The starting design was a 94-residue helical minibinder directed against a putative bacterial 4-hydroxy-4-methyl-2-oxoglutarate aldolase. All structures and effects of mutations described here were computed, and none was measured.

Target sequence: MGPGSARRQARSTSPTSSKTWCRPSLGSIHAQSRAVVRSGEYAGKRMAHTLTPRELDALRAIDSPTIANAIEYFEVRPRVAGYCGTNVRCLTPEVGVMLGYAVTCRGDSTTEDKNRREHAELYRAIFAQQPLPVVVVIGDDGDPGKLHLSCHAGEMMATTMKRVGAVGLVTNGGLRDIREINALGGFHYFGRGLVVAHGRPSIYDVGAPVEIDGMQVRPGDLLHGDENGITIIPAEIAPQVAAKAIEHREMEQERLKEILGPEFHKQFEAITEYR

Starting binder sequence: MVSEIVKEALRAVLEEVERSGDEDASELGDEILEAFFEKYDEIREQGELTDEVRDQFGEAFAALVDLIEDSDEDGDSSDLREALRRALLRFINS

Here is the predicted structure of the unmutated complex.
Amino acid sequence: MGPGSARRQARSTSPTSSKTWCRPSLGSIHAQSRAVVRSGEYAGKRMAHTLTPRELDALRAIDSPTIANAIEYFEVRPRVAGYCGTNVRCLTPEVGVMLGYAVTCRGDSTTEDKNRREHAELYRAIFAQQPLPVVVVIGDDGDPGKLHLSCHAGEMMATTMKRVGAVGLVTNGGLRDIREINALGGFHYFGRGLVVAHGRPSIYDVGAPVEIDGMQVRPGDLLHGDENGITIIPAEIAPQVAAKAIEHREMEQERLKEILGPEFHKQFEAITEYR
Amino acid sequence: MVSEIVKEALRAVLEEVERSGDEDASELGDEILEAFFEKYDEIREQGELTDEVRDQFGEAFAALVDLIEDSDEDGDSSDLREALRRALLRFINS
């Protein structure tokens, strides 16, 4: 006969359906990451200025199109570069602005490629990422003709990513479990769209650069995103972008007041009177 | 050279490994990861999560996750329990 104390420990009676953790694959990255560290300094060492919490807050207060406009003033990249295409959508617009440093990997759910499940390596890379906050970026490496059928995360993976320190997830492929993601509170979900099934997911090549619908993402890149899409904020200008963005937005607000003002229509009256 | 704060948290997780009963491997894995996060969150809320402590928790988490994923294919909770015990003791005694 069991002791009465069993009633007070009801934790073990919970079913696994609502809180089941993601099941990561066996990893091999530990050996390769050690070799990289031992061979010398990281080549991108002094490219990035670490942003202060105040600087991050300033960027988070500005919408992504305004950030992208501000970046153009610095002329550090072609105008049609550094942001993702229209096939990647914000699936969580109510969460607001996503801002974080990329932890990258490849994913495949459509070609049944090798059962490479390096989820432990991915989670380890999230823990190791400095500075914070972290955005996970999964580049599809499956059948390119089946990108719209891919699925790189659902409730279990997203919950685990959030618990280990990520604020969001970006992929050029599919995702699922949007109700559960919204229930997490504060987790950003960007992808091609929603699918119902996950195929056979593989995660691998943690730390590899990836392409997200035309946007080339390297580990450590700073990503800014909202319902309009995602842009990379180049590290060399990042401390200056928020101030430039505010300046640009103020200029646009003055222009908008002119457009909405009572006198603007008079220029159109001259045009329309031609008829 | 694992920090004492991490070792104390992992000893609590080890107690959960040794306390668990007749659950299957999937349920055991879930309970152990939840115990891990319970301790991790306590340390974070106390403001004691330095970069080094966070990194050491990351190494431990990755080791536990590898074992749990491997056990799903085997389905045997007693083998998983022994593997988890061994892995936790390695960190605690290092």

The binder lay with its second and third helices against a largely helical face of the target. From helix 2, L33 touched target W21, F37 rested on R163 and V164, and Y40 met F127, while E34 and D41 formed salt bridges with R163. From helix 3, F61 covered target Y123, F127, T160 and V164, and R54 hydrogen-bonded to the backbone of I126 and F127. Binder D55 and E59 paired with target R124, and D51 hydrogen-bonded to Q130. This design was the first baseline, and every mutation below was in the binder.

In round 1, D30Q+D51P was predicted to be advantageous. Q30, in helix 2, grazed target K19, where the aspartate had made no steady contact. P51 gave up the hydrogen bond to target Q130 but still packed against it, and the binder shifted, losing the salt bridge from E59 to R124. Proline near the start of a helix can stiffen it, which may have helped, but the two mutations were not separated. Both entered the baseline.

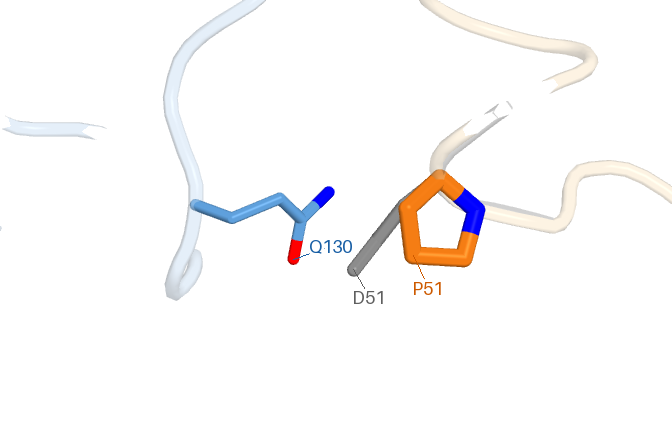
D51P beside target Q130, with the old side chain in gray, the new one in orange and target residues in blue. Throughout, dashed lines are the polar contacts of just the one model drawn; the description keeps to bonds found in a majority of the models.

Round 2 introduced S26D+D41E, which was computed to be strongly unfavorable and left the binder without a reliable placement. S26 had made no steady contact, whereas D41 had paired with target R163. Glutamate keeps the charge but reaches farther, so it may have fitted that salt bridge poorly.

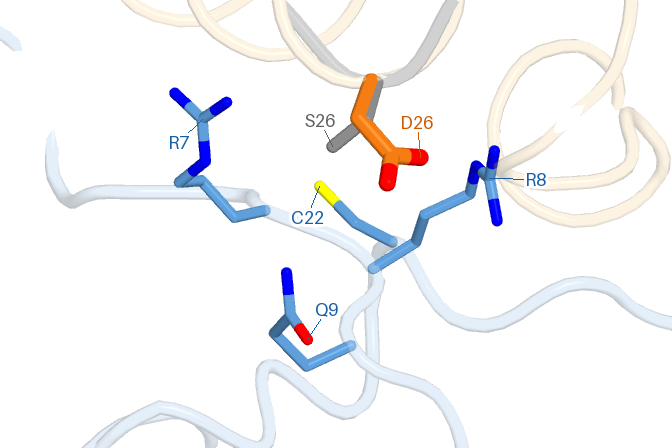
S26D overlaid on the baseline pose, with target R7, R8, Q9 and C22.

R44L+E73D, in round 3, was predicted to be severely damaging. R44 in helix 2 had only brushed target R163, and E73, in the loop after helix 3, had no regular partner. These sparse contacts did not explain why the variant lacked a credible pose.

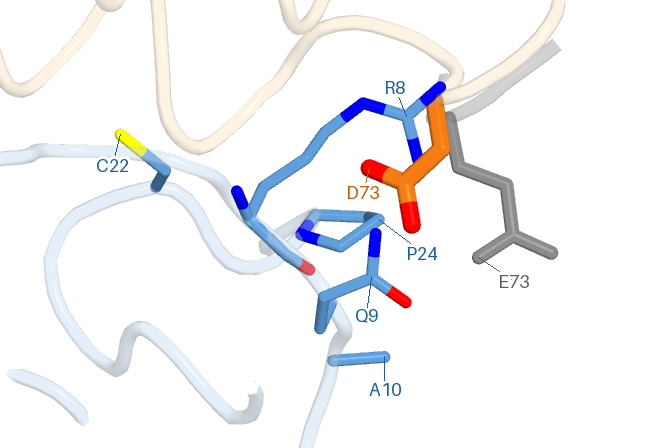
E73D overlaid on the baseline pose, with target R8, Q9, C22 and P24.

For round 4, F57I+D72N was computed to be highly unfavorable, and the binding mode became uncertain. F57 in helix 3 had lightly touched target F127, while loop residue D72 had no stable contact. A β-branched isoleucine may have disturbed helix packing that the flat ring supported.

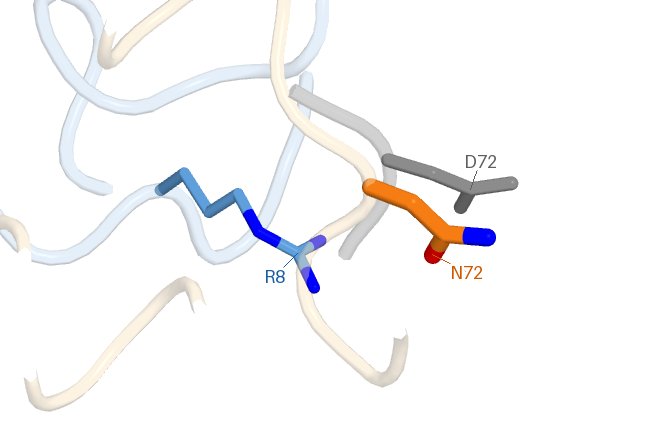
D72N overlaid on the baseline pose, near target R8.

Round 5 combined Y40E+F61I and was predicted to be very damaging, with no dependable pose. Y40 and F61 had both packed on target F127, and F61 also reached Y123, T160 and V164. A charge and a smaller side chain would be expected to cover this mostly nonpolar patch less well, though their separate costs were unknown.

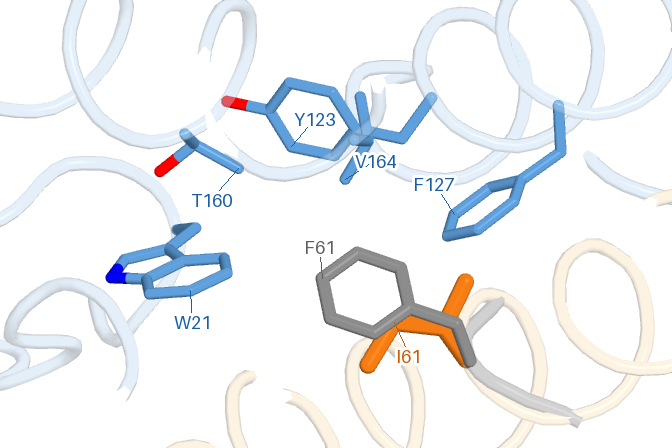
F61I overlaid on the baseline pose, with target Y123, F127, T160 and V164.

The round 6 pair, E34S+E73W, was computed to be strongly unfavorable. Neither glutamate had a steady partner in this baseline, so direct contacts did not account for the loss of a defined pose. The variant did shed negative charge opposite an arginine-rich surface, which might have mattered.

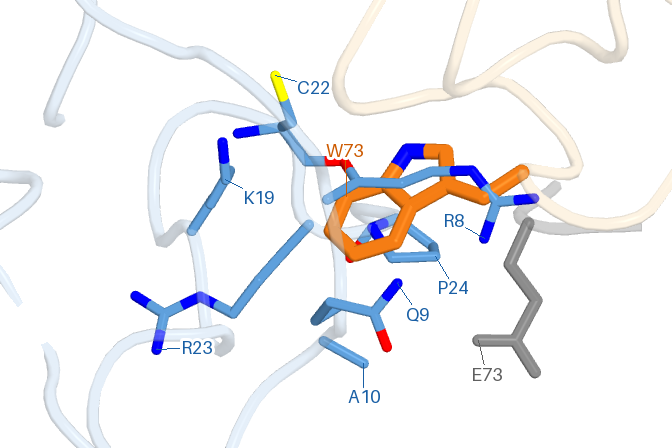
E73W overlaid on the baseline pose, with target R8, K19, C22 and R23.

In round 7, Y40I+E73N was predicted to be severely damaging, and the placement was unreliable. E73 had been free of steady contacts, but Y40 had rested on target F127. Since variants with glutamate or isoleucine at position 40 both fared badly, the aromatic ring may have mattered beyond simple hydrophobicity.

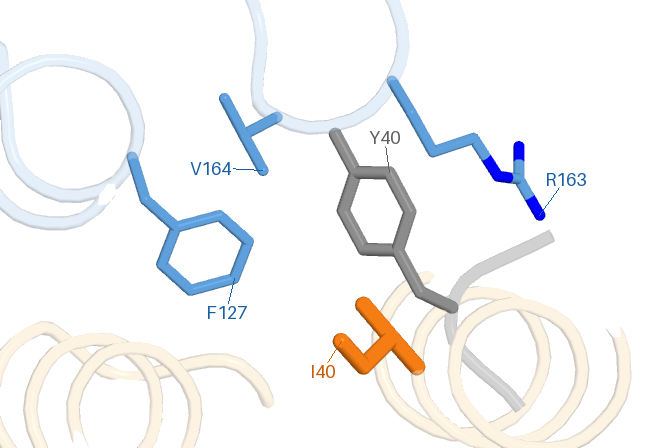
Y40I with target F127, R163 and V164.

F36M+E73K followed in round 8 and was computed to be highly unfavorable, yielding no trustworthy complex. F36 in helix 2 had packed against target F127, and flexible methionine may have replaced it poorly. The charge reversal at position 73, near target arginines, could also have contributed.

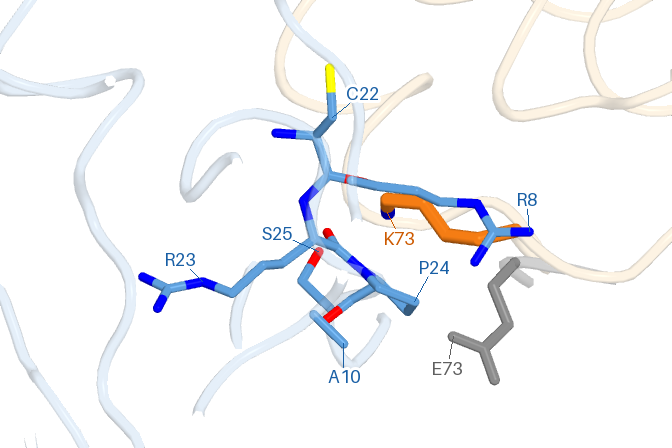
E73K overlaid on the baseline pose, with target R8, C22, R23 and P24.

Round 9 tested F57Y+A63G, which was predicted to be very damaging and had no well-defined pose. Tyrosine added a hydroxyl to the ring that had skimmed target F127. A63 had no steady target contact, but glycine tends to weaken helices, so either mutation could have unsettled helix 3.

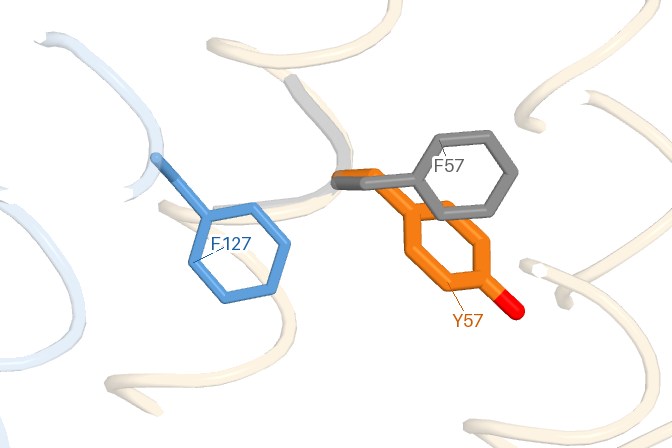
F57Y overlaid on the baseline pose, beside target F127.

In round 10, D41Y+E73I was computed to be strongly unfavorable, leaving the pose in doubt. Tyrosine removed the charge that had paired with target R163, while E73 had no regular contact to lose. Together with round 2, this suggested that position 41 suited a short acid, although neither variant isolated it.

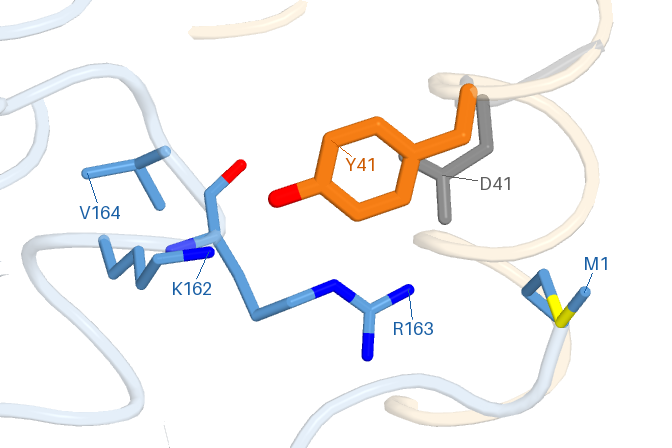
D41Y overlaid on the baseline pose, with target K162, R163 and V164.

F37W+F57L, in round 11, was predicted to be severely damaging and gave no convincing placement. F37 had lain against target W21, R163 and V164, where tryptophan may have been too bulky. F57 had only grazed target F127, yet every variant replacing it had fared poorly, hinting at a structural role.

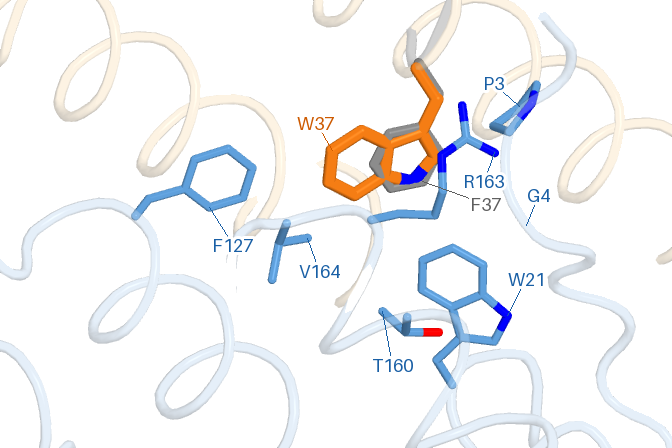
F37W overlaid on the baseline pose, with target W21, T160, R163 and V164.

Round 12 brought S26D+F37L, which was computed to be favorable. D26 gained a glancing contact with target S5, and L37 packed on R163 without the phenylalanine's contacts to W21 and V164. The binder shifted, and its R44 gained a hydrogen bond to the backbone of target R163. The smaller leucine may have allowed this seating, though D26 could have shared the credit. Both mutations joined the baseline, and the presence of S26D here made D41E the likelier cause of the round 2 result.

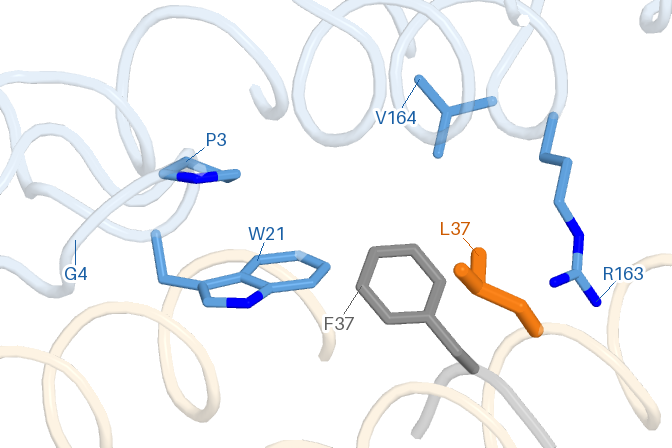
F37L with target W21, R163 and V164.

In round 13, E27D+R44L was predicted to be strongly damaging. Position 27 had no steady contact before or after, but L44 lost the hydrogen bond to the backbone of target R163, and the binder moved. Leucine cannot donate that bond. However, R44L had also accompanied a large drop before the bond existed, so the arginine may have had a broader role.

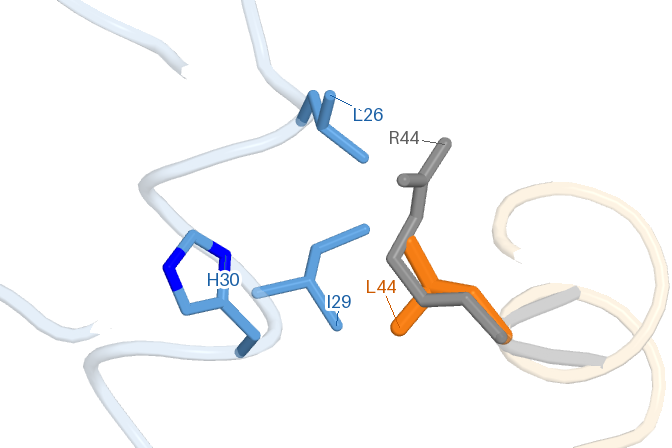
R44L with target L26, I29 and H30, the earlier binder overlaid on the new pose.

F61H+E69D, the round 14 pair, was computed to be highly unfavorable. H61 kept only target Y123, losing F127, T160 and V164. D69 lightly touched target R117, whereas the glutamate had also brushed C22, R23 and H119. In the shifted pose, binder R44 and R54 lost their hydrogen bonds to the backbone of target R163 and V164, respectively. The smaller, more polar histidine was probably a poor match for the hydrophobic patch.

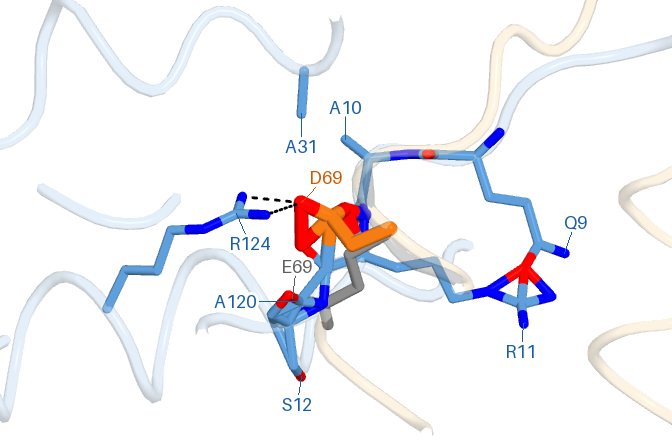
E69D with target R11, A120 and R124, the earlier binder overlaid on the new pose.

For round 15, R54V+E69F was predicted to be severely damaging, and no reliable pose emerged. R54 had packed on target F127 and hydrogen-bonded to the backbone of I126, F127 and V164. Valine has neither the reach nor the donors to do this, a plausible cause, although F69 also put a bulky ring in place of a lightly engaged acid.

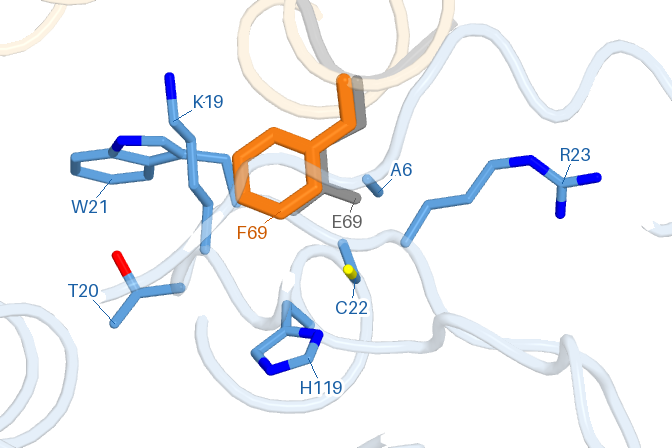
E69F overlaid on the baseline pose, with target W21, C22, R23 and H119.

Round 16 exchanged neighboring loop acids with D72E+E73D, which was predicted to be tolerated, with little net change. Position 72 still had no steady partner. As the pose shifted, position 73 traded packing on target R7 for a faint contact with T16. With its charge preserved, the loop appeared permissive, which pointed toward R44L as the problem in round 3. The baseline was kept.

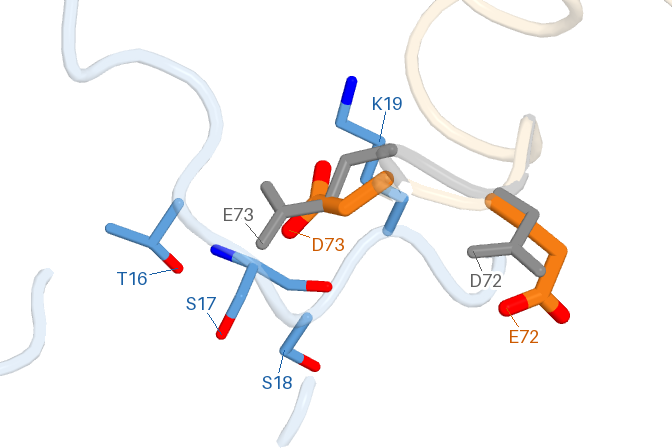
D72E+E73D with target T16, S17, S18 and K19, the earlier binder overlaid on the new pose.

In round 17, D24S+D72E was computed to be roughly neutral. Neither loop position held a steady target contact before or after. The binder shifted and its E69 gained packing and a hydrogen bond with target H119, but this brought no clear benefit, and the mutations were not retained.

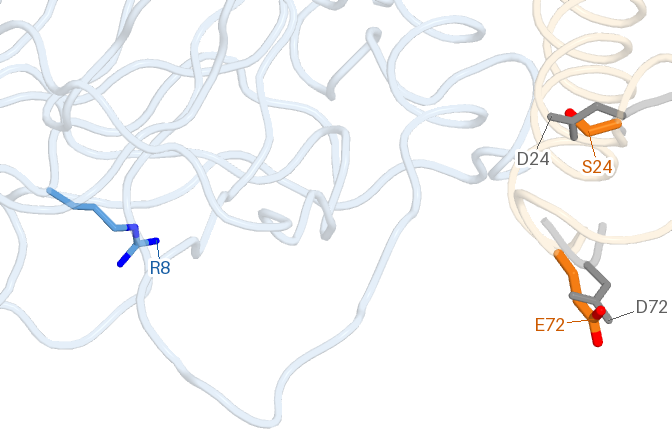
D24S+D72E with target R8.

The best design was therefore the round 12 baseline, carrying S26D+D30Q+F37L+D51P. It was predicted to be far more favorable than the starting design, with a confidently modelled interface.

Final binder sequence: MVSEIVKEALRAVLEEVERSGDEDADELGQEILEAFLEKYDEIREQGELTPEVRDQFGEAFAALVDLIEDSDEDGDSSDLREALRRALLRFINS

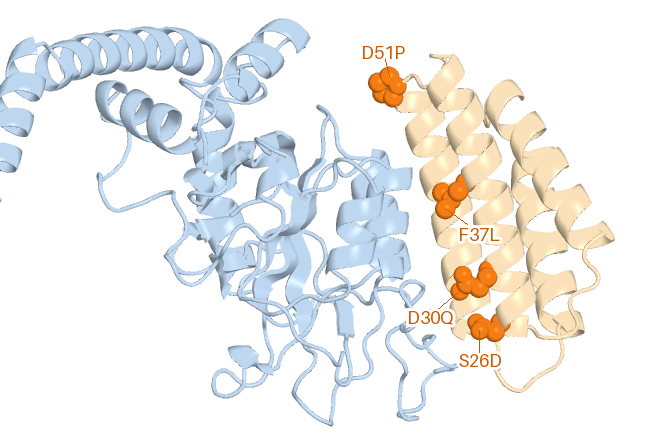
The final complex, with the target in pale blue, the binder in pale orange and the mutated side chains as orange spheres.

Because all mutations came in pairs, the preferences at single positions remained inferences. The predictions favored aromatic cover for the target patch formed by Y123, F127, T160 and V164, with binder F61 spanning it and Y40, F57 and probably F36 gathered around F127. They also favored long hydrogen-bond donors, binder R44 and R54, reaching the target backbone at R163 and at I126, F127 and V164. Acids complemented the target arginines, with binder E34 and D41 at R163 and D55 at R124. Leucine at position 37 and proline at 51 suited the rim, packing on target R163 and Q130, while binder A62, V65 and D66 lay against A120.

The predictions argued against replacing the interface aromatics, removing either arginine, enlarging position 37 or altering D41. Acid-for-acid exchanges at loop positions 72 and 73 were tolerated, but every variant that removed the negative charge there fared poorly, always alongside another mutation.